# Mutating an antibody Fv against FbpA

The target is Fur-regulated basic protein FbpA from Pontibacillus.

Target sequence: MDRETLHERIYALKYVLESGQVDLGSRRYEIEDDLDQVKTAKDGMVDPDTVSPALMEIIKATLEQEH

Starting Fv, with heavy chain (HC) and light chain (LC) each numbered sequentially: VH: QVQLPESGPRLVKPSETLSLTCSVSGESISNDDYLWTWIRQHPGKGLEWIGNIGDDGSTKYSPSLKTRLTISIDTSKNQFYLRLNSATAADTAVYYCARLNIYTSPLGGVTVYMDVWGQGTTVTVSS VL: DIVMTQSPLSLPVTPGEPASISCRSSQSLLSRYDLNKLDWYLQKPGQSPQLLIYLASERFSGVPDRFSGSGSGTYFTLKISRVEAEDVGVYYCMQSRRMPPTFGQGTKVEIK

Co-folded model of the target and the binder:
Amino acid sequence: MDRETLHERIYALKYVLESGQVDLGSRRYEIEDDLDQVKTAKDGMVDPDTVSPALMEIIKATLEQEH
Amino acid sequence: QVQLPESGPRLVKPSETLSLTCSVSGESISNDDYLWTWIRQHPGKGLEWIGNIGDDGSTKYSPSLKTRLTISIDTSKNQFYLRLNSATAADTAVYYCARLNIYTSPLGGVTVYMDVWGQGTTVTVSS
Amino acid sequence: DIVMTQSPLSLPVTPGEPASISCRSSQSLLSRYDLNKLDWYLQKPGQSPQLLIYLASERFSGVPDRFSGSGSGTYFTLKISRVEAEDVGVYYCMQSRRMPPTFGQGTKVEIK
Repeated sequence: MDRETLHERIYALKYVLESGQVDLGSRRYEIEDDLDQVKTAKDGMVDPDTVSPALMEIIKATLEQEH
Repeated sequence: QVQLPESGPRLVKPSETLSLTCSVSGESISNDDYLWTWIRQHPGKGLEWIGNIGDDGSTKYSPSLKTRLTISIDTSKNQFYLRLNSATAADTAVYYCARLNIYTSPLGGVTVYMDVWGQGTTVTVSS
Repeated sequence: DIVMTQSPLSLPVTPGEPASISCRSSQSLLSRYDLNKLDWYLQKPGQSPQLLIYLASERFSGVPDRFSGSGSGTYFTLKISRVEAEDVGVYYCMQSRRMPPTFGQGTKVEIK
């Protein structure tokens, strides 16, 4: 996943969680914490090293559902 | 009402695997409103979180135990499990299982709290 | 890890008198949704812990109203307006703001 796609997906996930539009089931607690720990690099893009494996799994699953 | 009895061997030899079972009664473990948790309490000391597991099998582990730790779930038996490899005397503790209720506020924020606890089981790691 | 520091560690009380326990966190427990992710548990002698307060100030079902929680950010207080003999035990604060969840050292409340 390229950095631009990762950046867009992280911010989209933050937005839908803030609005209550997505049900993450029993993962919703862990994912809120994981999202809080995501940071941006000096170039203003999400730093991939701060994205947890759980977040990557959710983002990849969400991309697959859209197809 | 909901009960979470812990079971497993009370004596574990050093270097062997500590294995415990939490049997959930009074409700289904297949419920996405909850996380299922292991906590331990060392002799004369406070409480230490070990890890969580969700109904989908997703886990989160204490960083200090992560390399030796496996938590698993069997929804057909309504049970979840703790395995801690390479046990040492430092693993001697009372082990609790607990239910973490996942509370979502009206504005969308999430928290957890342990609203049901097992009675605890003492595990001693000794030769 | 967020360090939770309780004070006092030992609290001898006389029945009928008020009691107060404080809990400080090394980082703010206030979420972006304005939730203070701080809980209070009581472990009575010979028992497993039981939940008293969640989200800093919300009394759990069945908890007497003599127990109250307050505070925000990094400093929190549990108060017992009139201590009863059944309130003895070890009180723990716990944070759920950041993984891993962490507990304070405990405050042992006992009758003097």

All structures and effects on binding here are computed predictions, not measurements.

## Trial 1

True or false: with HC S58F, LC M99G and LC P101L, the Fv binds less well than the starting design?

Prediction: False; it should bind better, and it becomes the incumbent, the design that further mutations build on. HC S58 only grazes target R27, whereas phenylalanine lies against R27, E30 and A54, plausibly burying more surface. LC G99 trades methionine's packing on target Y29 and D33 for a backbone hydrogen bond to D33. LC 101 still just brushes target Y29. No mutation can be credited alone.

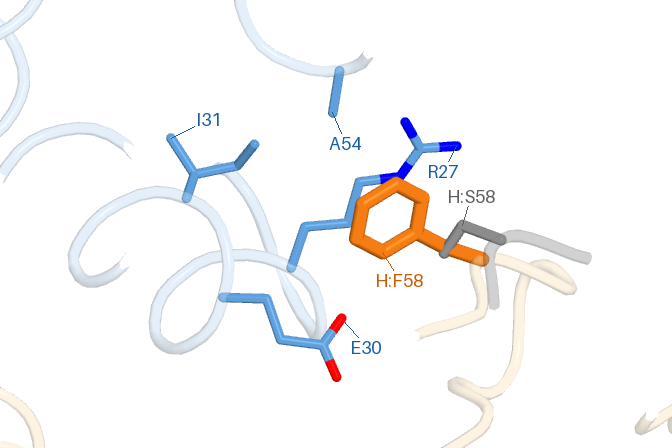
HC S58F (old side chain gray, new orange) with target R27, E30, I31 and A54 (blue). In every panel, a dashed line is a polar contact in that particular model; the text follows the consensus of the predictions, so the two can differ.

## Trial 2

Could LC R98N weaken the interaction?

Prediction: Unlikely; it should strengthen it, and the mutation is kept. In the incumbent, arginine only rests against target Q37. Asparagine keeps that contact and hydrogen-bonds to target D33, suggesting that a short amide fits this helix better.

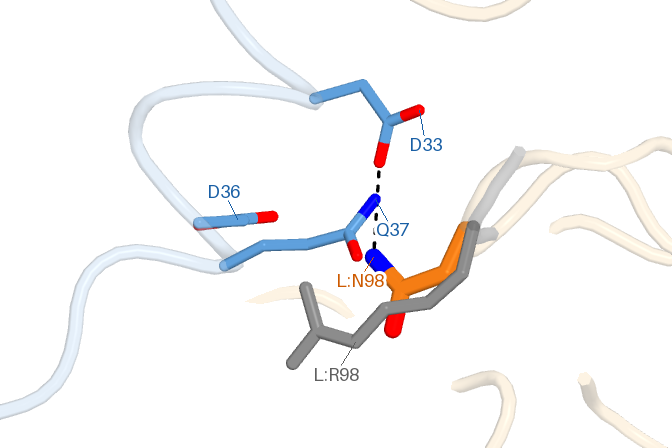
LC R98N with target D33, D36 and Q37.

## Trial 3

Would the variant with HC D56R, V110L and V112S plus LC R32E outcompete the incumbent?

Prediction: No, it would plausibly lose by a wide margin. LC E32 gives up salt bridges to target E18 and D36 and puts like charge beside D36. HC 56 switches its salt bridge from target R27 to D23, and HC 110 loses its backbone hydrogen bond to target E32. A new hydrogen bond from HC S112 to target Y29 apparently cannot compensate.

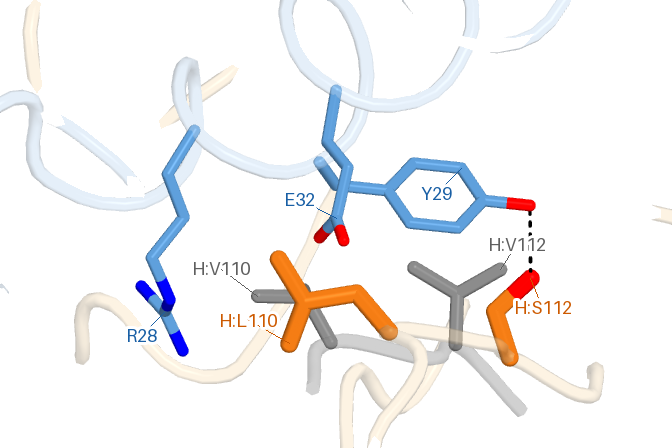
HC V110L and V112S with target R28, Y29 and E32.

## Trial 4

How is binding affected by HC D33N, Y103G and S105G?

Prediction: Positively, in the model, so all three carry forward. HC 33 exchanges its salt bridge with target R28 for a hydrogen bond. HC 103 and 105 make no steady contact before or after, and the contacts leave the gain unexplained.

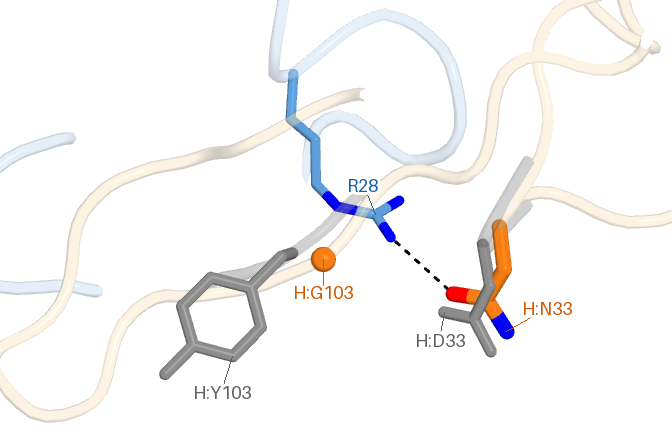
HC D33N and Y103G with target R28.

## Trial 5

True or false: with HC L35F, HC N52Y and LC S96M, the Fv binds less well than the incumbent?

Prediction: True; it should bind far less well. In the incumbent, HC L35 sits against target S26 and E30, HC N52 hydrogen-bonds to E30, and LC S96 makes a backbone hydrogen bond with target Y29. Larger residues may crowd these sites, but the variant cannot be placed reliably.

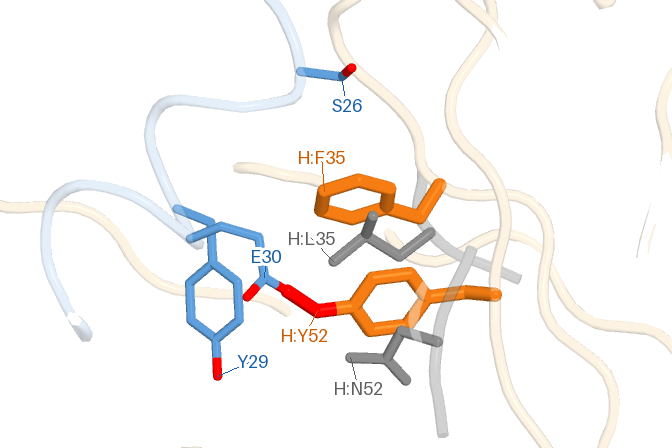
HC L35F and N52Y with target S26, Y29 and E30.

## Trial 6

Could HC N52E, D55F and K60R plus LC G99F weaken the interaction?

Prediction: Yes, it likely weakens greatly. No dependable pose emerges, so explanations are tentative. HC E52 could repel its former partner, target E30; HC F55 lacks a polar side chain to bond with target S26; and LC F99 adds bulk where glycine approaches target D33 and Q37.

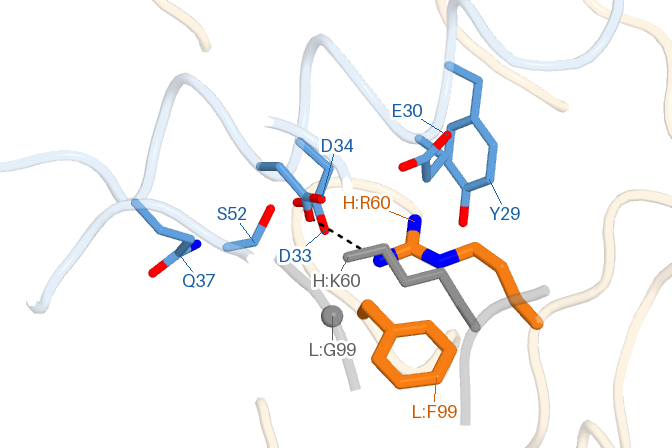
HC K60R and LC G99F with target Y29, E30, D33, D34 and Q37.

## Trial 7

Would the HC I102T variant outcompete the incumbent?

Prediction: No, plausibly it would lose. Isoleucine in this CDR-H3 position packs against target S26 and R28. Threonine still hydrogen-bonds to R28 but loses that packing, which suggests that nonpolar bulk matters here.

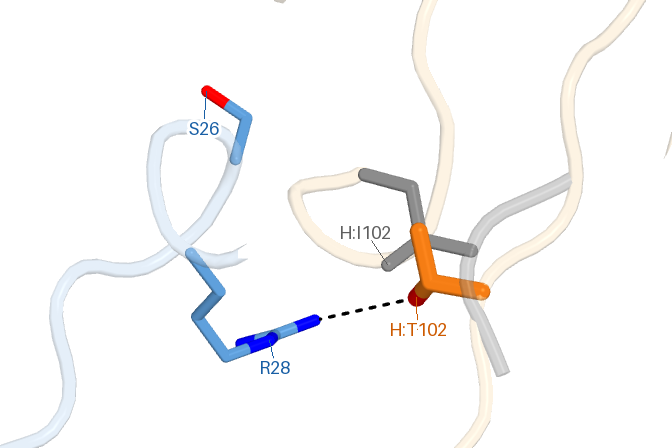
HC I102T with target S26 and R28.

## Trial 8

How is binding affected by HC F58T, LC S96Y and LC G99A?

Prediction: Negatively, with a large expected drop. HC T58 removes the ring covering target R27, E30 and A54. The LC mutations enlarge residues that make backbone hydrogen bonds with target Y29, D33 and Q37. Either could hurt, but the new pose is too uncertain to tell.

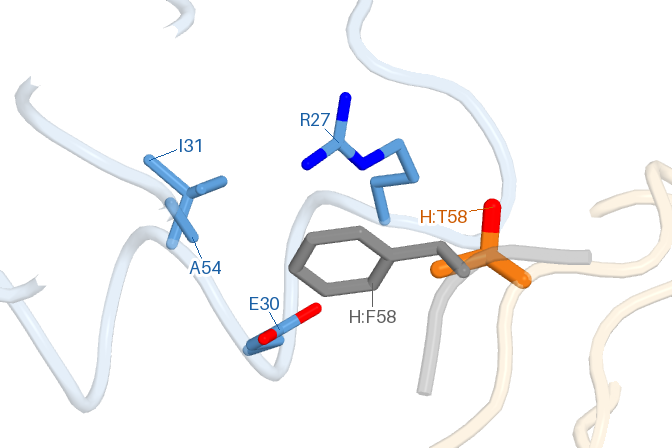
HC F58T with target R27, E30, I31 and A54.

## Trial 9

True or false: with LC L101E, the Fv no longer binds as well as the incumbent?

Prediction: True; modelled binding is much poorer. Leucine only brushes target Y29, while glutamate packs against it and adds a hydrogen bond. Meanwhile, HC L35 slips from target E30 toward Y29. Partly burying a carboxylate near this acidic helix probably costs more than the new contacts return.

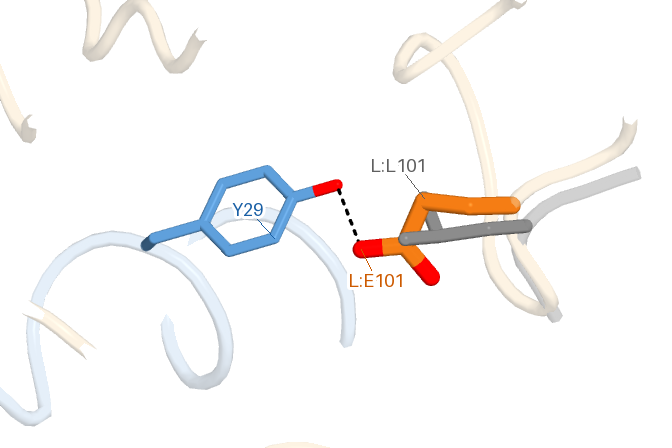
LC L101E with target Y29.

## Trial 10

Could LC R32N weaken the interaction?

Prediction: Yes, it likely weakens it. This CDR-L1 arginine forms a salt bridge with target E18, whereas asparagine merely skims target D36. Reach and positive charge both seem useful here.

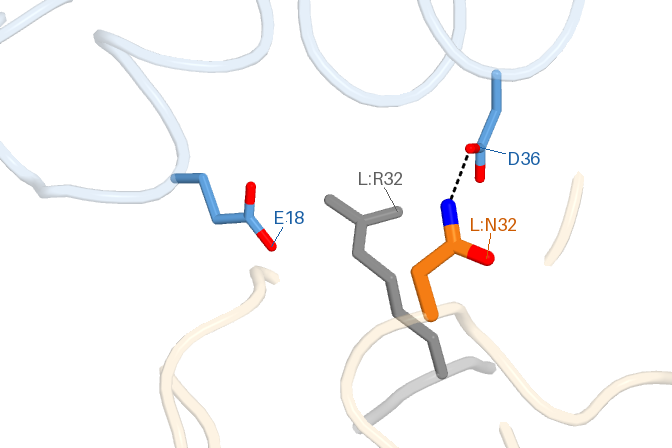
LC R32N with target E18 and D36.

## Trial 11

Would the variant with HC L35R, G54R and V110A plus LC Y33P outcompete the incumbent?

Prediction: No, it would plausibly fall far behind. The pose shifts, and both arginines pair with target E30 but sit near the like charge of R27. HC A110 loses valine's hold on target R28, Y29 and E32, and LC P33 loses faint contact with target E18 and E32. Repulsion and lost packing may outweigh the new salt bridges.

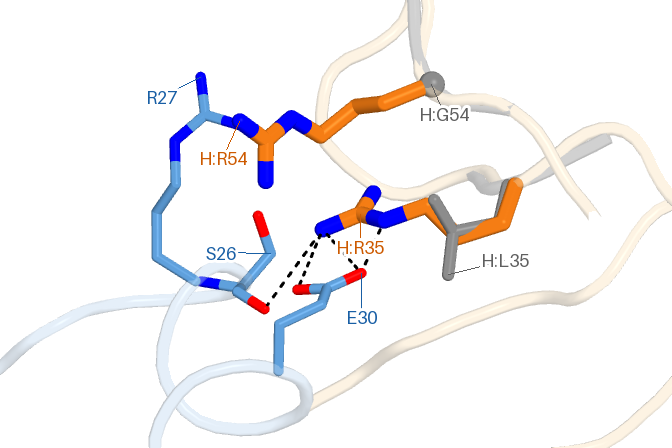
HC L35R and G54R with target S26, R27 and E30, the old binder overlaid on the new pose.

## Trial 12

How is binding affected by HC D32S, K60Q and V110I plus LC G99D?

Prediction: Very negatively, in the model, with no trustworthy pose. HC Q60 cannot keep lysine's salt bridge to target D34, and LC D99 could repel target D33. The fate of HC 32's packing on target G25 and S26, and HC 110's around target Y29, is unknown.

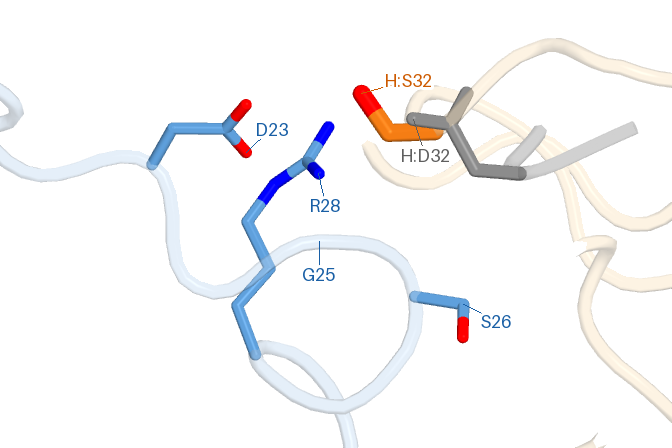
HC D32S with target D23, G25, S26 and R28.

## Trial 13

True or false: with HC N52H, LC Y33N and LC N98H, the Fv binds less well than the incumbent?

Prediction: True; it should bind far worse. HC H52 keeps a hydrogen bond to target E30, and LC 33 remains peripheral. LC H98 bonds to target D33 and Q37 instead of D33 and D36. Elsewhere, HC L35 loses target E30 and HC K60 its salt bridge to target D34, perhaps because a bulkier histidine displaces them.

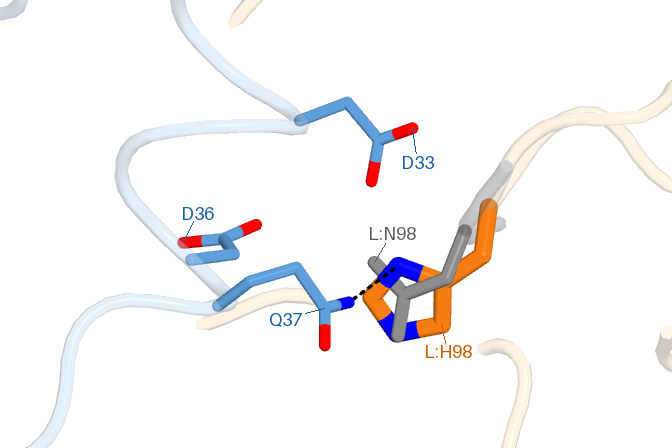
LC N98H with target D33, D36 and Q37.

## Trial 14

Could HC D32G, LC N98R and LC G99K weaken the interaction?

Prediction: Yes, a large weakening is expected. LC R98 gains salt bridges to target D33 and D36, and LC K99 to target E30. However, HC G32 stops packing against target G25 and S26, and HC D55 loses its hydrogen bond to S26. Extra charge pairs seem a poor substitute for close fit.

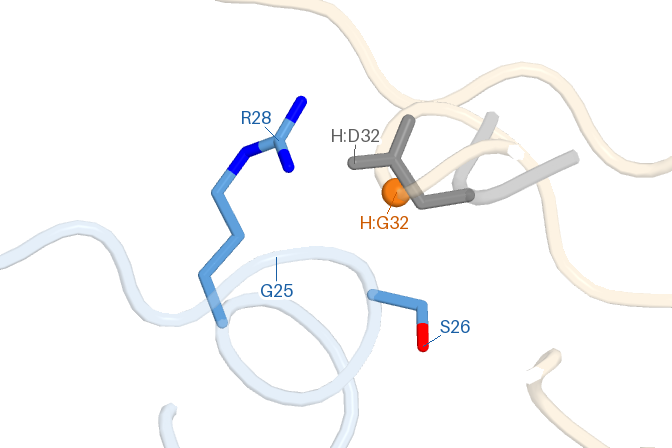
HC D32G with target G25, S26 and R28.

## Trial 15

Would the HC K60D variant outcompete the incumbent?

Prediction: No, plausibly it would lose heavily. This CDR-H2 lysine lies along target E30 and forms a salt bridge with D34. Aspartate presumably repels both acids, though the model settles on no clear pose.

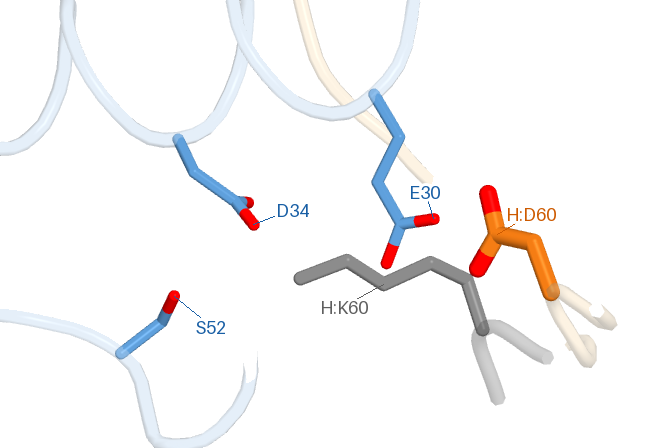
HC K60D with target E30, D34 and S52.

## Trial 16

How is binding affected by HC D55N, T104D, V110Y and T111I?

Prediction: Positively, as modelled, and this variant becomes the incumbent. HC Y110 keeps valine's contacts with target R28, Y29 and E32, perhaps covering them more fully. HC N55 retains the hydrogen bond to target S26, while HC 104 and 111 still make no lasting contact. HC I102 loses its backbone hydrogen bond to target R28. The source of the gain cannot be isolated.

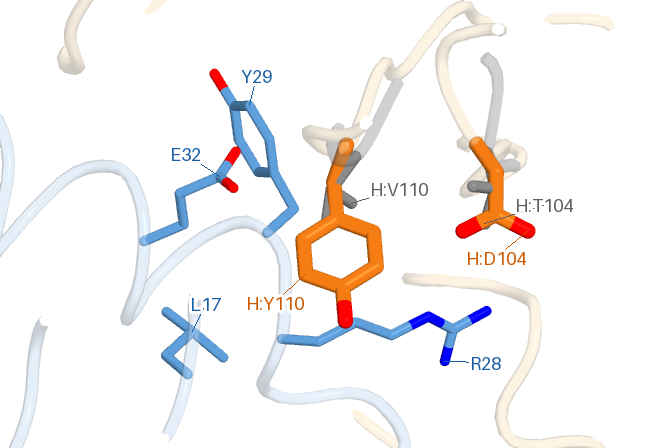
HC V110Y and T104D with target L17, R28, Y29 and E32.

## Trial 17

True or false: with HC G54E, HC Y110I and LC R97G, the Fv binds less well than the incumbent?

Prediction: True; it should bind much less well. LC G97 forfeits the salt bridge to target D36, HC I110 removes the ring beside target R28 and Y29, and HC E54 adds bulk near target S26. Without a reliable pose, each remains a possible cause.

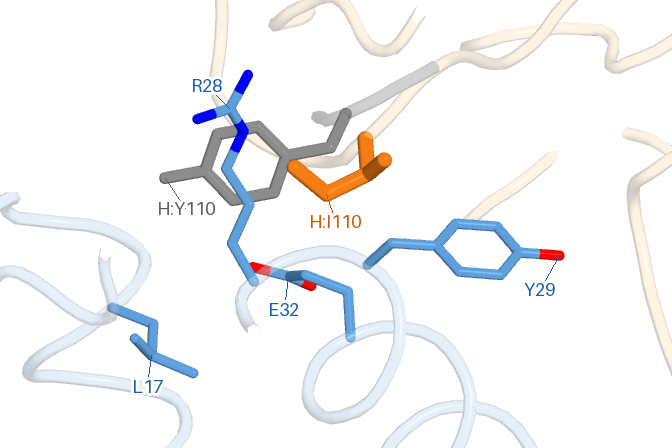
HC Y110I with target L17, R28, Y29 and E32.

## Trial 18

Could HC D32I, Y34E and F58N plus LC Y33E weaken the interaction?

Prediction: Yes, it likely weakens sharply, and the pose is unresolved. HC N58 sacrifices the aromatic packing on target R27, E30 and A54. HC I32 and E34 may disturb the fit around target S26, while LC E33 could repel target E18 and E32.

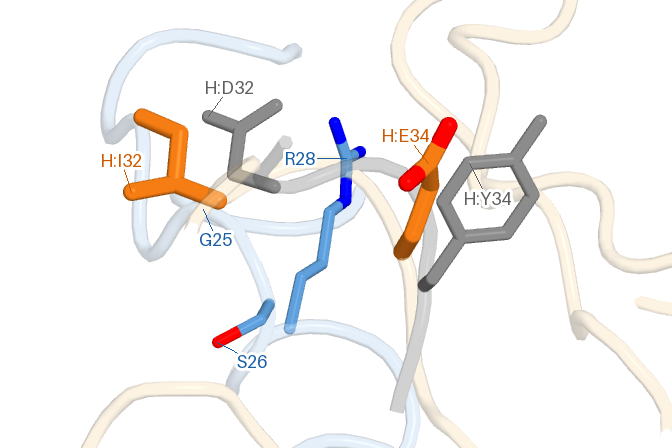
HC D32I and Y34E with target G25, S26 and R28.

## The final design

The overall best combines the mutations of trials 1, 2, 4 and 16. It is predicted to bind far better than the start, through a confidently modelled interface.

Final sequence: VH: QVQLPESGPRLVKPSETLSLTCSVSGESISNDNYLWTWIRQHPGKGLEWIGNIGNDGFTKYSPSLKTRLTISIDTSKNQFYLRLNSATAADTAVYYCARLNIGDGPLGGYIVYMDVWGQGTTVTVSS VL: DIVMTQSPLSLPVTPGEPASISCRSSQSLLSRYDLNKLDWYLQKPGQSPQLLIYLASERFSGVPDRFSGSGSGTYFTLKISRVEAEDVGVYYCMQSRNGPLTFGQGTKVEIK

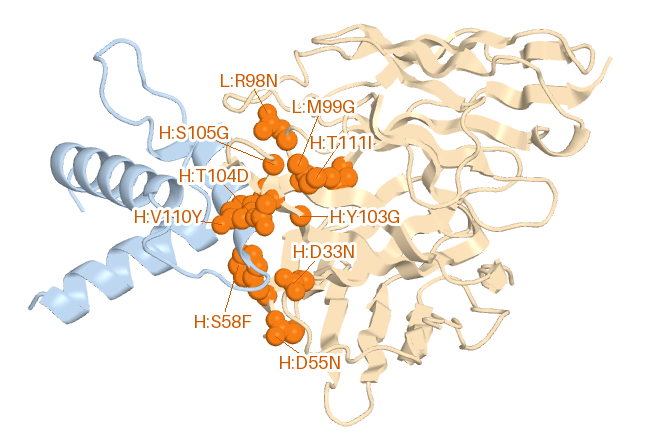
The final complex, with the target pale blue, the binder pale orange and side chains that differ from the start as orange spheres.

## What FbpA wants from a binder

The predictions favor close packing along target G25 to E32, carried by aliphatic HC L35, I102 and V112 and aromatic HC F58 and Y110, with HC D32 against the target loop. Of these, only HC I102 is tested alone.

They also favor long, positive side chains facing particular target acids: HC K60 at D34 and LC R32 at E18, each supported by a single mutation. LC K37 and R97 pair with target E32 and D36, and acidic HC D56 with target R27.

Elsewhere, they favor small, neutral residues: LC N98 and G99 against target D33 to Q37, and HC N33, N52 and N55 hydrogen-bonding to target R28, E30 and S26, respectively.

The predictions argue against acids at HC 60 or LC 101 and threonine at HC 102. Less certainly, since those mutations come in groups, they discourage extra bulk at HC 35, 52 and 54 or LC 96 and 99. A new salt bridge or hydrogen bond is not enough if the surrounding fit suffers.